Client: The target is an HTH cro/C1-type domain-containing protein from Gammaproteobacteria.

Target sequence: MEALTGGRLTLGETIQAIRQCDEIKQSDFAKKLGVSKSYLCDLEKNRKEVSLKKAVEFAKILEYSEEFFVQLALEDMFERQGLHFELKVSKAA

Starting antibody Fv, heavy (HC) and light (LC) chains, each numbered sequentially: VH: EVQLVESGGGLVQPGGSLRLSCAASGYTSSRHSINWVRQAPGKGLEWMGWIRRRSGKTIYADSVKGRFTFSLDTSKSTAYLQMNSLRAEDTAVYYCARSIPFEGLEYWGQGTLVTVSS VL: DIQMTQSPSSLSASVGDRVTITCKASQNIGYYLAWYQQKPGKAPKALIYSTRFLASGVPYRFSGSGSGTDFTLTISSLQPEDFATYYCQQFYSGPYTFGQGTKVEIK

Predicted starting complex, target first:
């Protein structure tokens, strides 16, 4: 799997790469995530902002760290506002 | 809780063969790859390749391509490393480690020592 | 193959010091870089993945930064349990090579 070069890793790019690694159709992956195919397409191309609750749901479904997905979603939100922050996220006890 | 346990290490003569096992316990998804990493005494880590659990696809490092083969058992809970035509420079601790995209080698076994000596 | 070069090869530091270890890739690997900690006689343990994300259970004194070819692992306040050898690994393109390691010794 060739990685993207330059730029910041986004939640959309992460979800797309996971789908490609799983080698399943976009329509089937959208069904797995509980979203429409068009929503997933927009998400993967960074045209859709993902809520923190959705980021957690996606992490659970995909069996990835919730902290990782939430951190990506938050960083995406900051970037959409022109804010360049590096964030660290952890679960409260 | 995911645990990986290597077994099958030991003493073997040059030119010999040895088969290592990497048994996963706990729940594991089909997405992951089992990576093999070795470490010669007093040396650094060397990535040897991986096998993707779901598809059985393999990638090998050039240093072991042709001599070493990765495989999975029928249940896909155990990965195997078949080593043939062993050489003294293959002496190392052999680790298996699980990866999924973006999370690197998140779980490692304890390692098993292979000594190739006449 | 992508070469990963760590600096320094070893260092000695006191408890409480800020420690910085660098890793340089022979070509652009984006952010596909992980860091591992290995204590004597033990298997490596994941510290950082994708340049800057902490692995589960890793203390906040560890952080990672960089992109492209130049990457840094920082320990903000060195603790006695941080005595170990640290490795970077690229996972941009196979073979997924490791750096040669950096040994951190506590004075």
């Amino acid at each position: 799997m060739e990685a993207l070069t330059g730029g910041r890793l986004t939640l959309g790019e992460t979800i797309q790469a996971i789908r490609q690694c799983d080698e399943i159709k976009q329509s089937d992956f959208a069904k797995k995530l509980g979203v429409s195919k068009s929503y997933l397409c927009d998400l993967e191309k960074n045209r859709k902002e993902v809520s923190l609750k959705k980021a957690v749901e996606f992490a659970k479904i995909l069996e990835y760290s919730e902290e990782f997905f939430v951190q990506l979603a938050l960083e995406d939100m900051f970037e959409r506002q022109g804010l360049h922050f590096e964030l660290k996220v952890s679960k409260a006890a | 809780e995911v645990q990986l346990v290597e077994s099958g290490g030991g003493l073997v003569q040059p030119g010999g063969s040895l088969r290592l096992s990497c048994a996963a316990s706990g729940y594991t998804s089909s997405r992951h790859s089992i990576n093999w990493v070795r470490q010669a005494p007093g040396k650094g880590l060397e990535w040897m390749g991986w096998i993707r659990r779901r598809s059985g696809k393999t990638i090998y490092a050039d240093s072991v391509k042709g001599r070493f083969t990765f495989s999975l058992d029928t249940s896909k809970s155990t990965a195997y490393l078949q080593m043939n035509s062993l050489r003294a420079e293959d002496t190392a601790v052999y680790y298996c480690a699980r990866s999924i995209p973006f999370e690197g080698l998140e779980y490692w076994g304890q390692g098993t020592l292979v000594t190739v000596s006449s | 193959d992508i070469q990963m070069t760590q600096s320094p090869s070893s260092l000695s530091a006191s408890v409480g010091d800020r420690v910085t270890i660098t890793c340089k890739a022979s070509q652009n690997i984006g952010y596909y870089l992980a860091w591992y900690q290995q204590k004597p006689g033990k298997a490596p343990k994941a510290l950082i993945y994708s340049t800057r994300f902490l692995a589960s259970g890793v203390p906040y004194r560890f952080s990672g930064s960089g992109s492209g070819t130049d990457f840094t692992l920082t320990i903000s306040s060195l603790q006695p349990e941080d005595f170990a050898t640290y490795y970077c690994q690229q996972f941009y393109s196979g073979p997924y090579t490791f750096g040669q390691g950096t040994k951190v010794e506590i004075k």

Consultant: All structures and binding changes here are predictions, not measurements.

Client: In CDR-H3, HC E103 packs on target Y64 and hydrogen-bonds to the S65 backbone. Does binding get worse or better with E103→H?

Consultant: Better, most likely, so it joins the best design so far. H103 packs on both Y64 and F68, while LC Y49 hydrogen-bonds to target S65. These aromatics probably prefer an uncharged neighbour to a carboxylate.

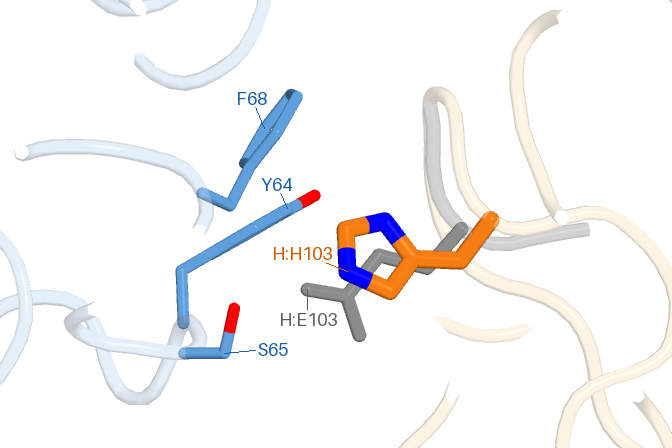
HC E103→H near target Y64, S65 and F68, with the old side chain gray, the new orange and the target blue. Here and below, any dashes link polar atoms that lie close in one sampled model; the text goes by what most predictions agree on, which may be fewer bonds.

Client: That framework residue, LC Y49, also touches target F68. Up, down or flat: how does Y49→F affect binding?

Consultant: Flat, as predicted. The ring stays on F68, and the lost S65 hydrogen bond seems dispensable. Y49 remains.

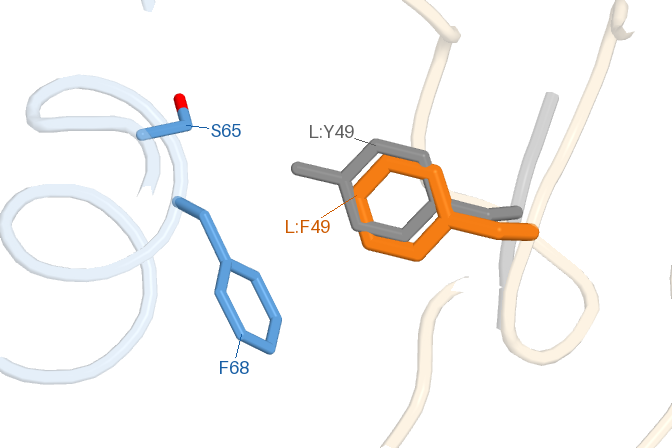
LC Y49→F near target S65 and F68.

Client: LC Y31, in CDR-L1, rests on target L9. Does Y31→Q sacrifice binding strength?

Consultant: No, predicted strength is preserved, but without a gain Y31 stays. Glutamine only grazes target G7, R8 and L9, suggesting the ring contributes little.

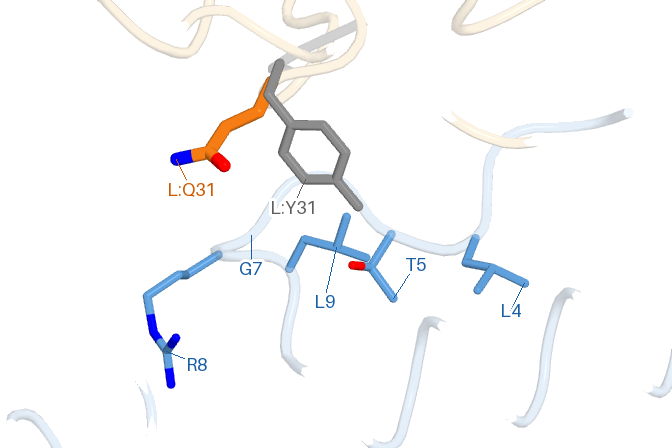
LC Y31→Q near target G7, R8 and L9.

Client: LC F53, in CDR-L2, sits against target F68, Q71 and L72. Is binding worse or better with F53→Y?

Consultant: Worse, most likely. Tyrosine touches the same three residues, so its contacts don't explain the drop. Its hydroxyl may be unwelcome on this largely hydrophobic patch.

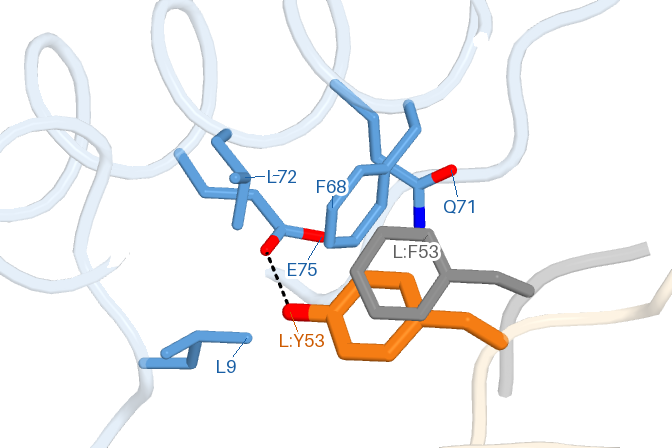
LC F53→Y near target F68, Q71 and L72.

Client: Next door, LC R52 forms a salt bridge with target E75. Up, down or flat for R52→Y?

Consultant: Down, by prediction. Tyrosine finds no steady contact, and losing the charge pair is the likely cost.

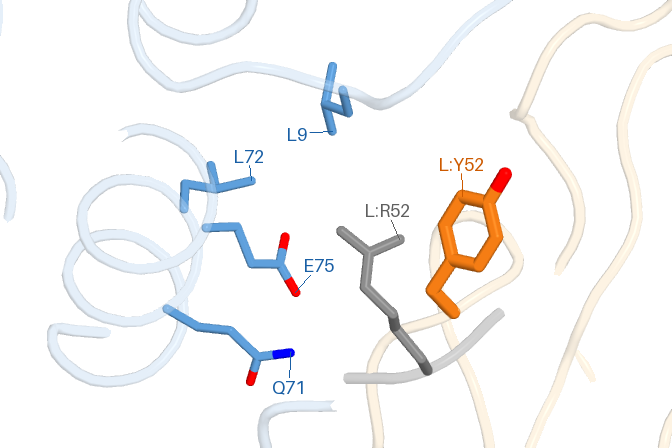
LC R52→Y near target L72 and E75.

Client: This round combines LC Y31→I, F53→R and Y96→F. Y31 touches target L9, F53 the F68 patch, and Y96, in CDR-L3, nothing steadily. Is strength sacrificed?

Consultant: Yes, the predicted loss is large, and the complex cannot be modelled reliably. A charge on that hydrophobic patch is a plausible cause, but no substitution is isolated.

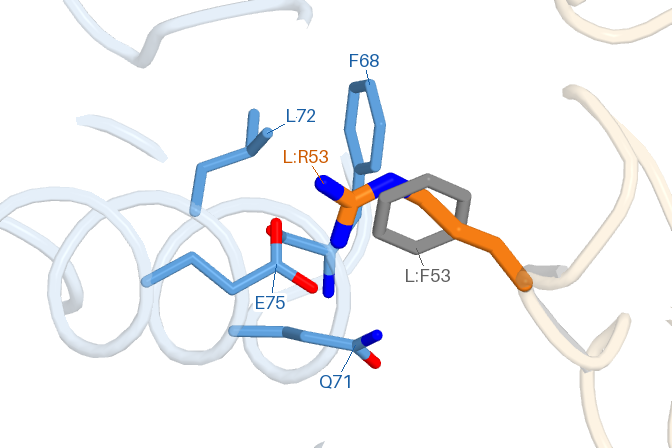
LC F53→R, with the variant laid onto the earlier pose, near target F68, Q71, L72 and E75.

Client: Back to LC R52 and its bridge to target E75. Worse or better with R52→K?

Consultant: Most likely neither, so R52 stays. Lysine keeps the bridge. Set beside the tyrosine result, this suggests that positive charge matters more than shape.

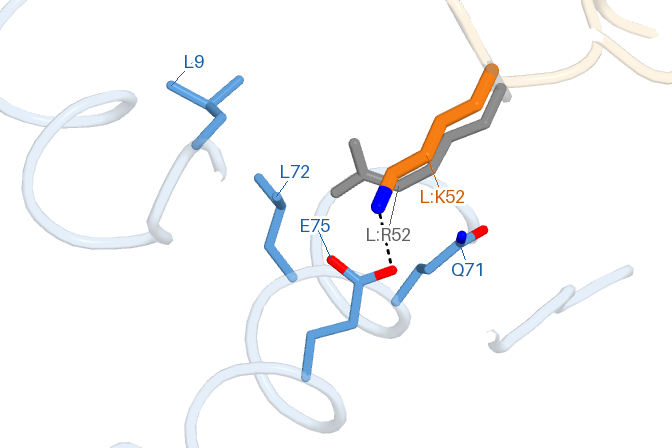
LC R52→K near target L72 and E75.

Client: LC Y32, in CDR-L1, now touches target M1. Up, down or flat for Y32→D?

Consultant: Flat, in the prediction. Aspartate touches target A3 instead. The target's N-terminus may be too flexible to anchor much.

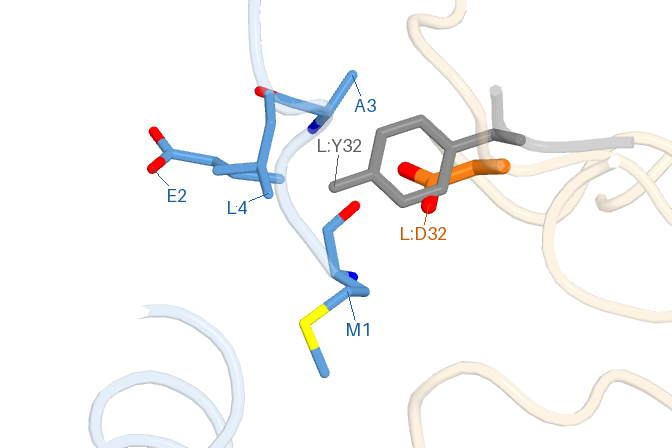
LC Y32→D near target M1, E2, A3 and L4.

Client: Does the opposite charge, LC Y32→R, sacrifice strength in place of that M1 contact?

Consultant: No, computed strength holds, though arginine has no steady partner. With either charge tolerated, this position looks peripheral. Y32 stays.

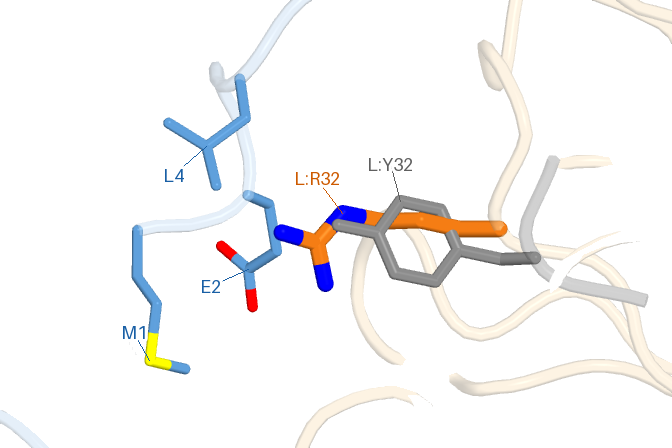
LC Y32→R near target M1, E2 and L4.

Client: HC R31, in CDR-H1, bridges to target D22, hydrogen-bonds to the L62 backbone, touches Y64 and lies near like-charged K32. HC I100 and H103 pack on target Y64, the latter also on F68. Worse or better with R31→I, I100→F and H103→F together?

Consultant: Most likely neither, so none is kept. The binder shifts, putting I31 on target I18, F100 on Y64 and F103 on A17. New hydrophobic packing may offset the lost polar bonds and HC F102's lost contacts with target L9 and T14.

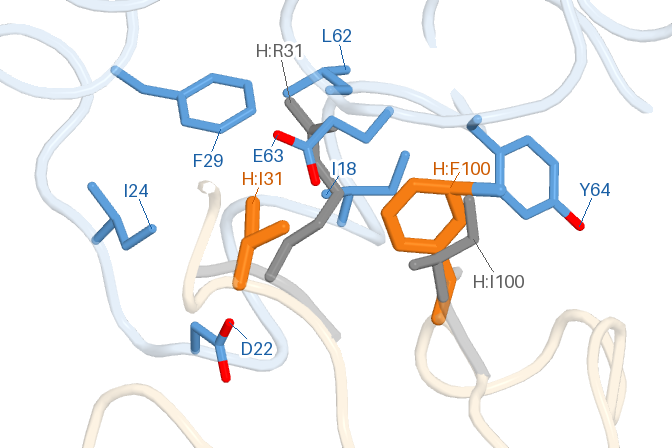
HC R31→I and I100→F, with the old binder laid onto the new pose, near target I18, D22, L62 and Y64.

Client: HC P101, in CDR-H3, touches target C21, and its backbone hydrogen-bonds to Y64. Up, down or flat for P101→L?

Consultant: Up, by prediction, and it enters the best design so far. Leucine keeps both contacts and reaches target A17, while HC R54 gains a salt bridge to target D22. The longer nonpolar side chain probably covers this helix face more fully.

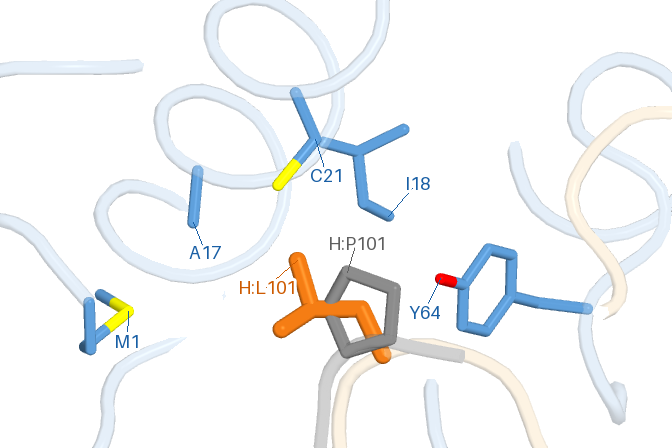
HC P101→L near target A17, I18, C21 and Y64.

Client: HC H103 lies against target Y64 and F68. Does H103→I sacrifice strength?

Consultant: No, modelled strength is preserved, and H103 stays. Isoleucine touches only F68, so a ring seems unnecessary. Shedding glutamate's charge or reaching F68 may explain the earlier gain.

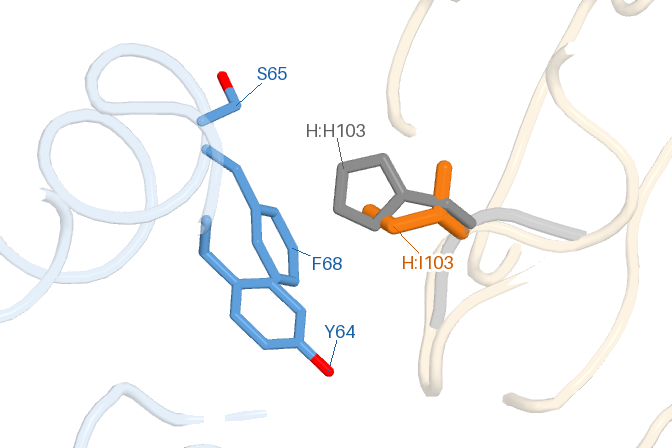
HC H103→I near target Y64, S65 and F68.

Client: LC I29, in CDR-L1, has no steady target contact. Worse or better with I29→V?

Consultant: Most likely neither. Valine makes none either, so the trim probably leaves the interface undisturbed. I29 stays.

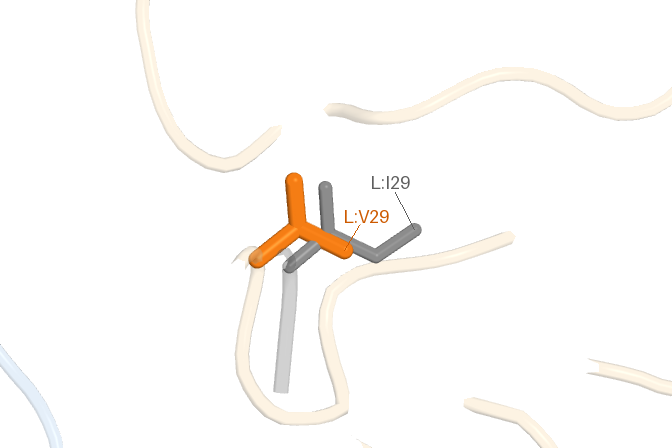
LC I29→V, with no target residue close enough to draw.

Client: HC S33 and I34, in CDR-H1, and LC T51, in CDR-L2, all lack steady target contacts. Up, down or flat for S33→Y, I34→M and T51→V together?

Consultant: Up, as computed, and all three join the best design so far. Y33 brushes target C21, and HC R52 gains a hydrogen bond to that residue's backbone. M34 and V51 make no steady contact. The loops may sit more favorably, but no single substitution can take the credit.

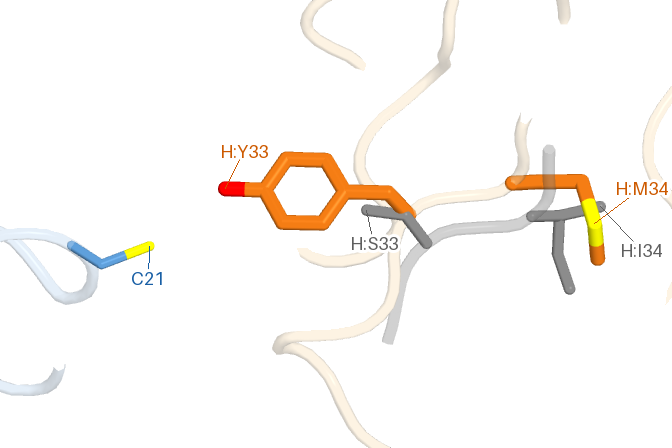
HC S33→Y and I34→M near target C21.

Client: LC G30, in CDR-L1, also lacks a steady contact. Does G30→E sacrifice strength?

Consultant: No, predicted strength is unchanged. Glutamate finds no partner and probably faces solvent. G30 stays.

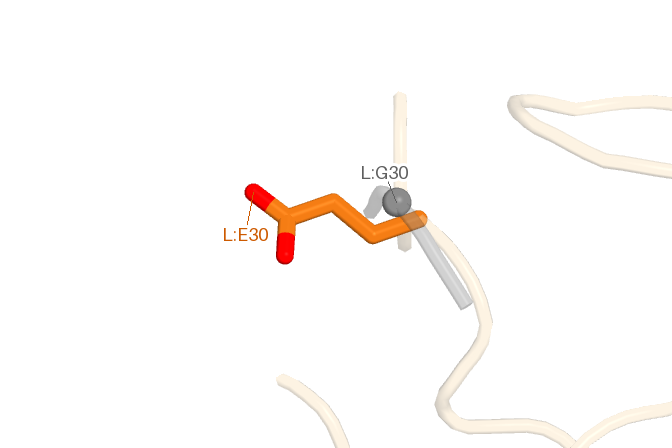
LC G30→E, with no target residue close enough to draw.

Client: HC R54, in CDR-H2, now only grazes target C21 and D22. Worse or better with R54→W?

Consultant: Worse, most likely. Tryptophan packs on D22, but HC R31 and R52 lose their hydrogen bonds to the target's L62 and C21 backbones, even as R52 gains a bridge to E23. The bulky ring may displace its neighbours, and it removes a positive charge beside acidic D22.

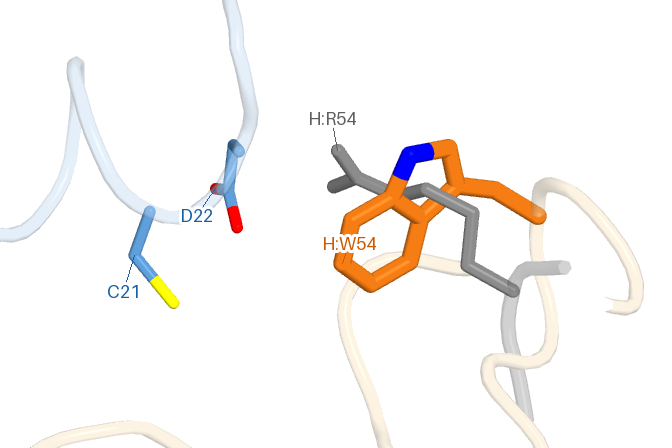
HC R54→W near target C21 and D22.

Client: Return to LC F53, on target F68, Q71 and L72. Up, down or flat for F53→E?

Consultant: Down, by a large predicted margin. The binder shifts, and glutamate leaves the patch, hydrogen-bonding to target S65 near like-charged E67. Lost hydrophobic packing and repulsion probably both contribute.

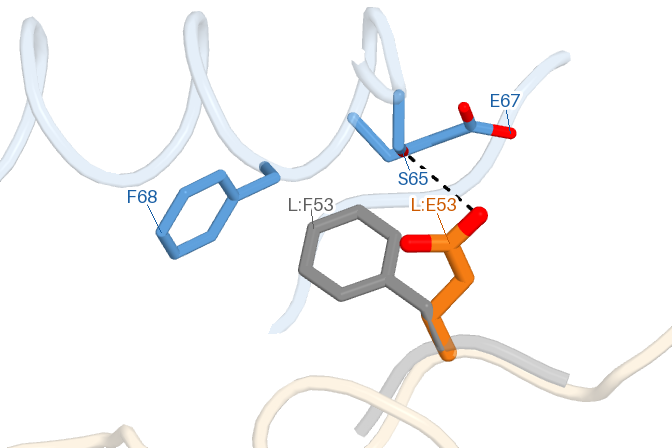
LC F53→E, with the old binder laid onto the new pose, near target S65, E67 and F68.

Client: Which design is best overall?

Consultant: The one carrying HC S33→Y, I34→M, P101→L and E103→H with LC T51→V. It is predicted to bind far better than the start, with a confidently modelled interface.

Final sequence: VH: EVQLVESGGGLVQPGGSLRLSCAASGYTSSRHYMNWVRQAPGKGLEWMGWIRRRSGKTIYADSVKGRFTFSLDTSKSTAYLQMNSLRAEDTAVYYCARSILFHGLEYWGQGTLVTVSS VL: DIQMTQSPSSLSASVGDRVTITCKASQNIGYYLAWYQQKPGKAPKALIYSVRFLASGVPYRFSGSGSGTDFTLTISSLQPEDFATYYCQQFYSGPYTFGQGTKVEIK

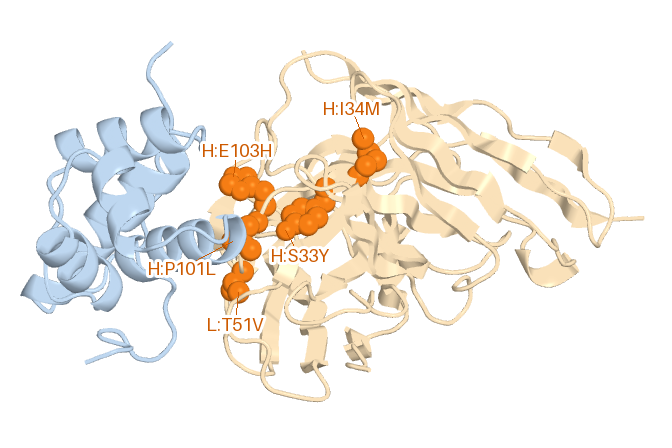
The final complex, with the target pale blue, the binder pale orange and side chains that differ from the start as orange spheres.

Client: What does this target want from a binder?

Consultant: The predictions favor hydrophobic packing edged by positive charges. CDR-H3 supplies the core: HC I100 on target Y64, leucine at HC 101 on A17 and C21, and HC F102, never varied, on L9, T14, A17 and F68. HC 103 does well with histidine or isoleucine against F68, and LC 53 with phenylalanine on F68, Q71 and L72.

At the edges, they favor arginine or lysine at LC 52 for target E75, and arginine over tryptophan at HC 54 near D22. HC R31 also pairs with D22, though it was replaced without predicted loss in a combined variant. The changes tried singly at LC 29 to 32 and 49 make little difference.

They argue against glutamate at HC 103, losing the charge at LC 52, and above all a charge, or even an added hydroxyl, at LC 53.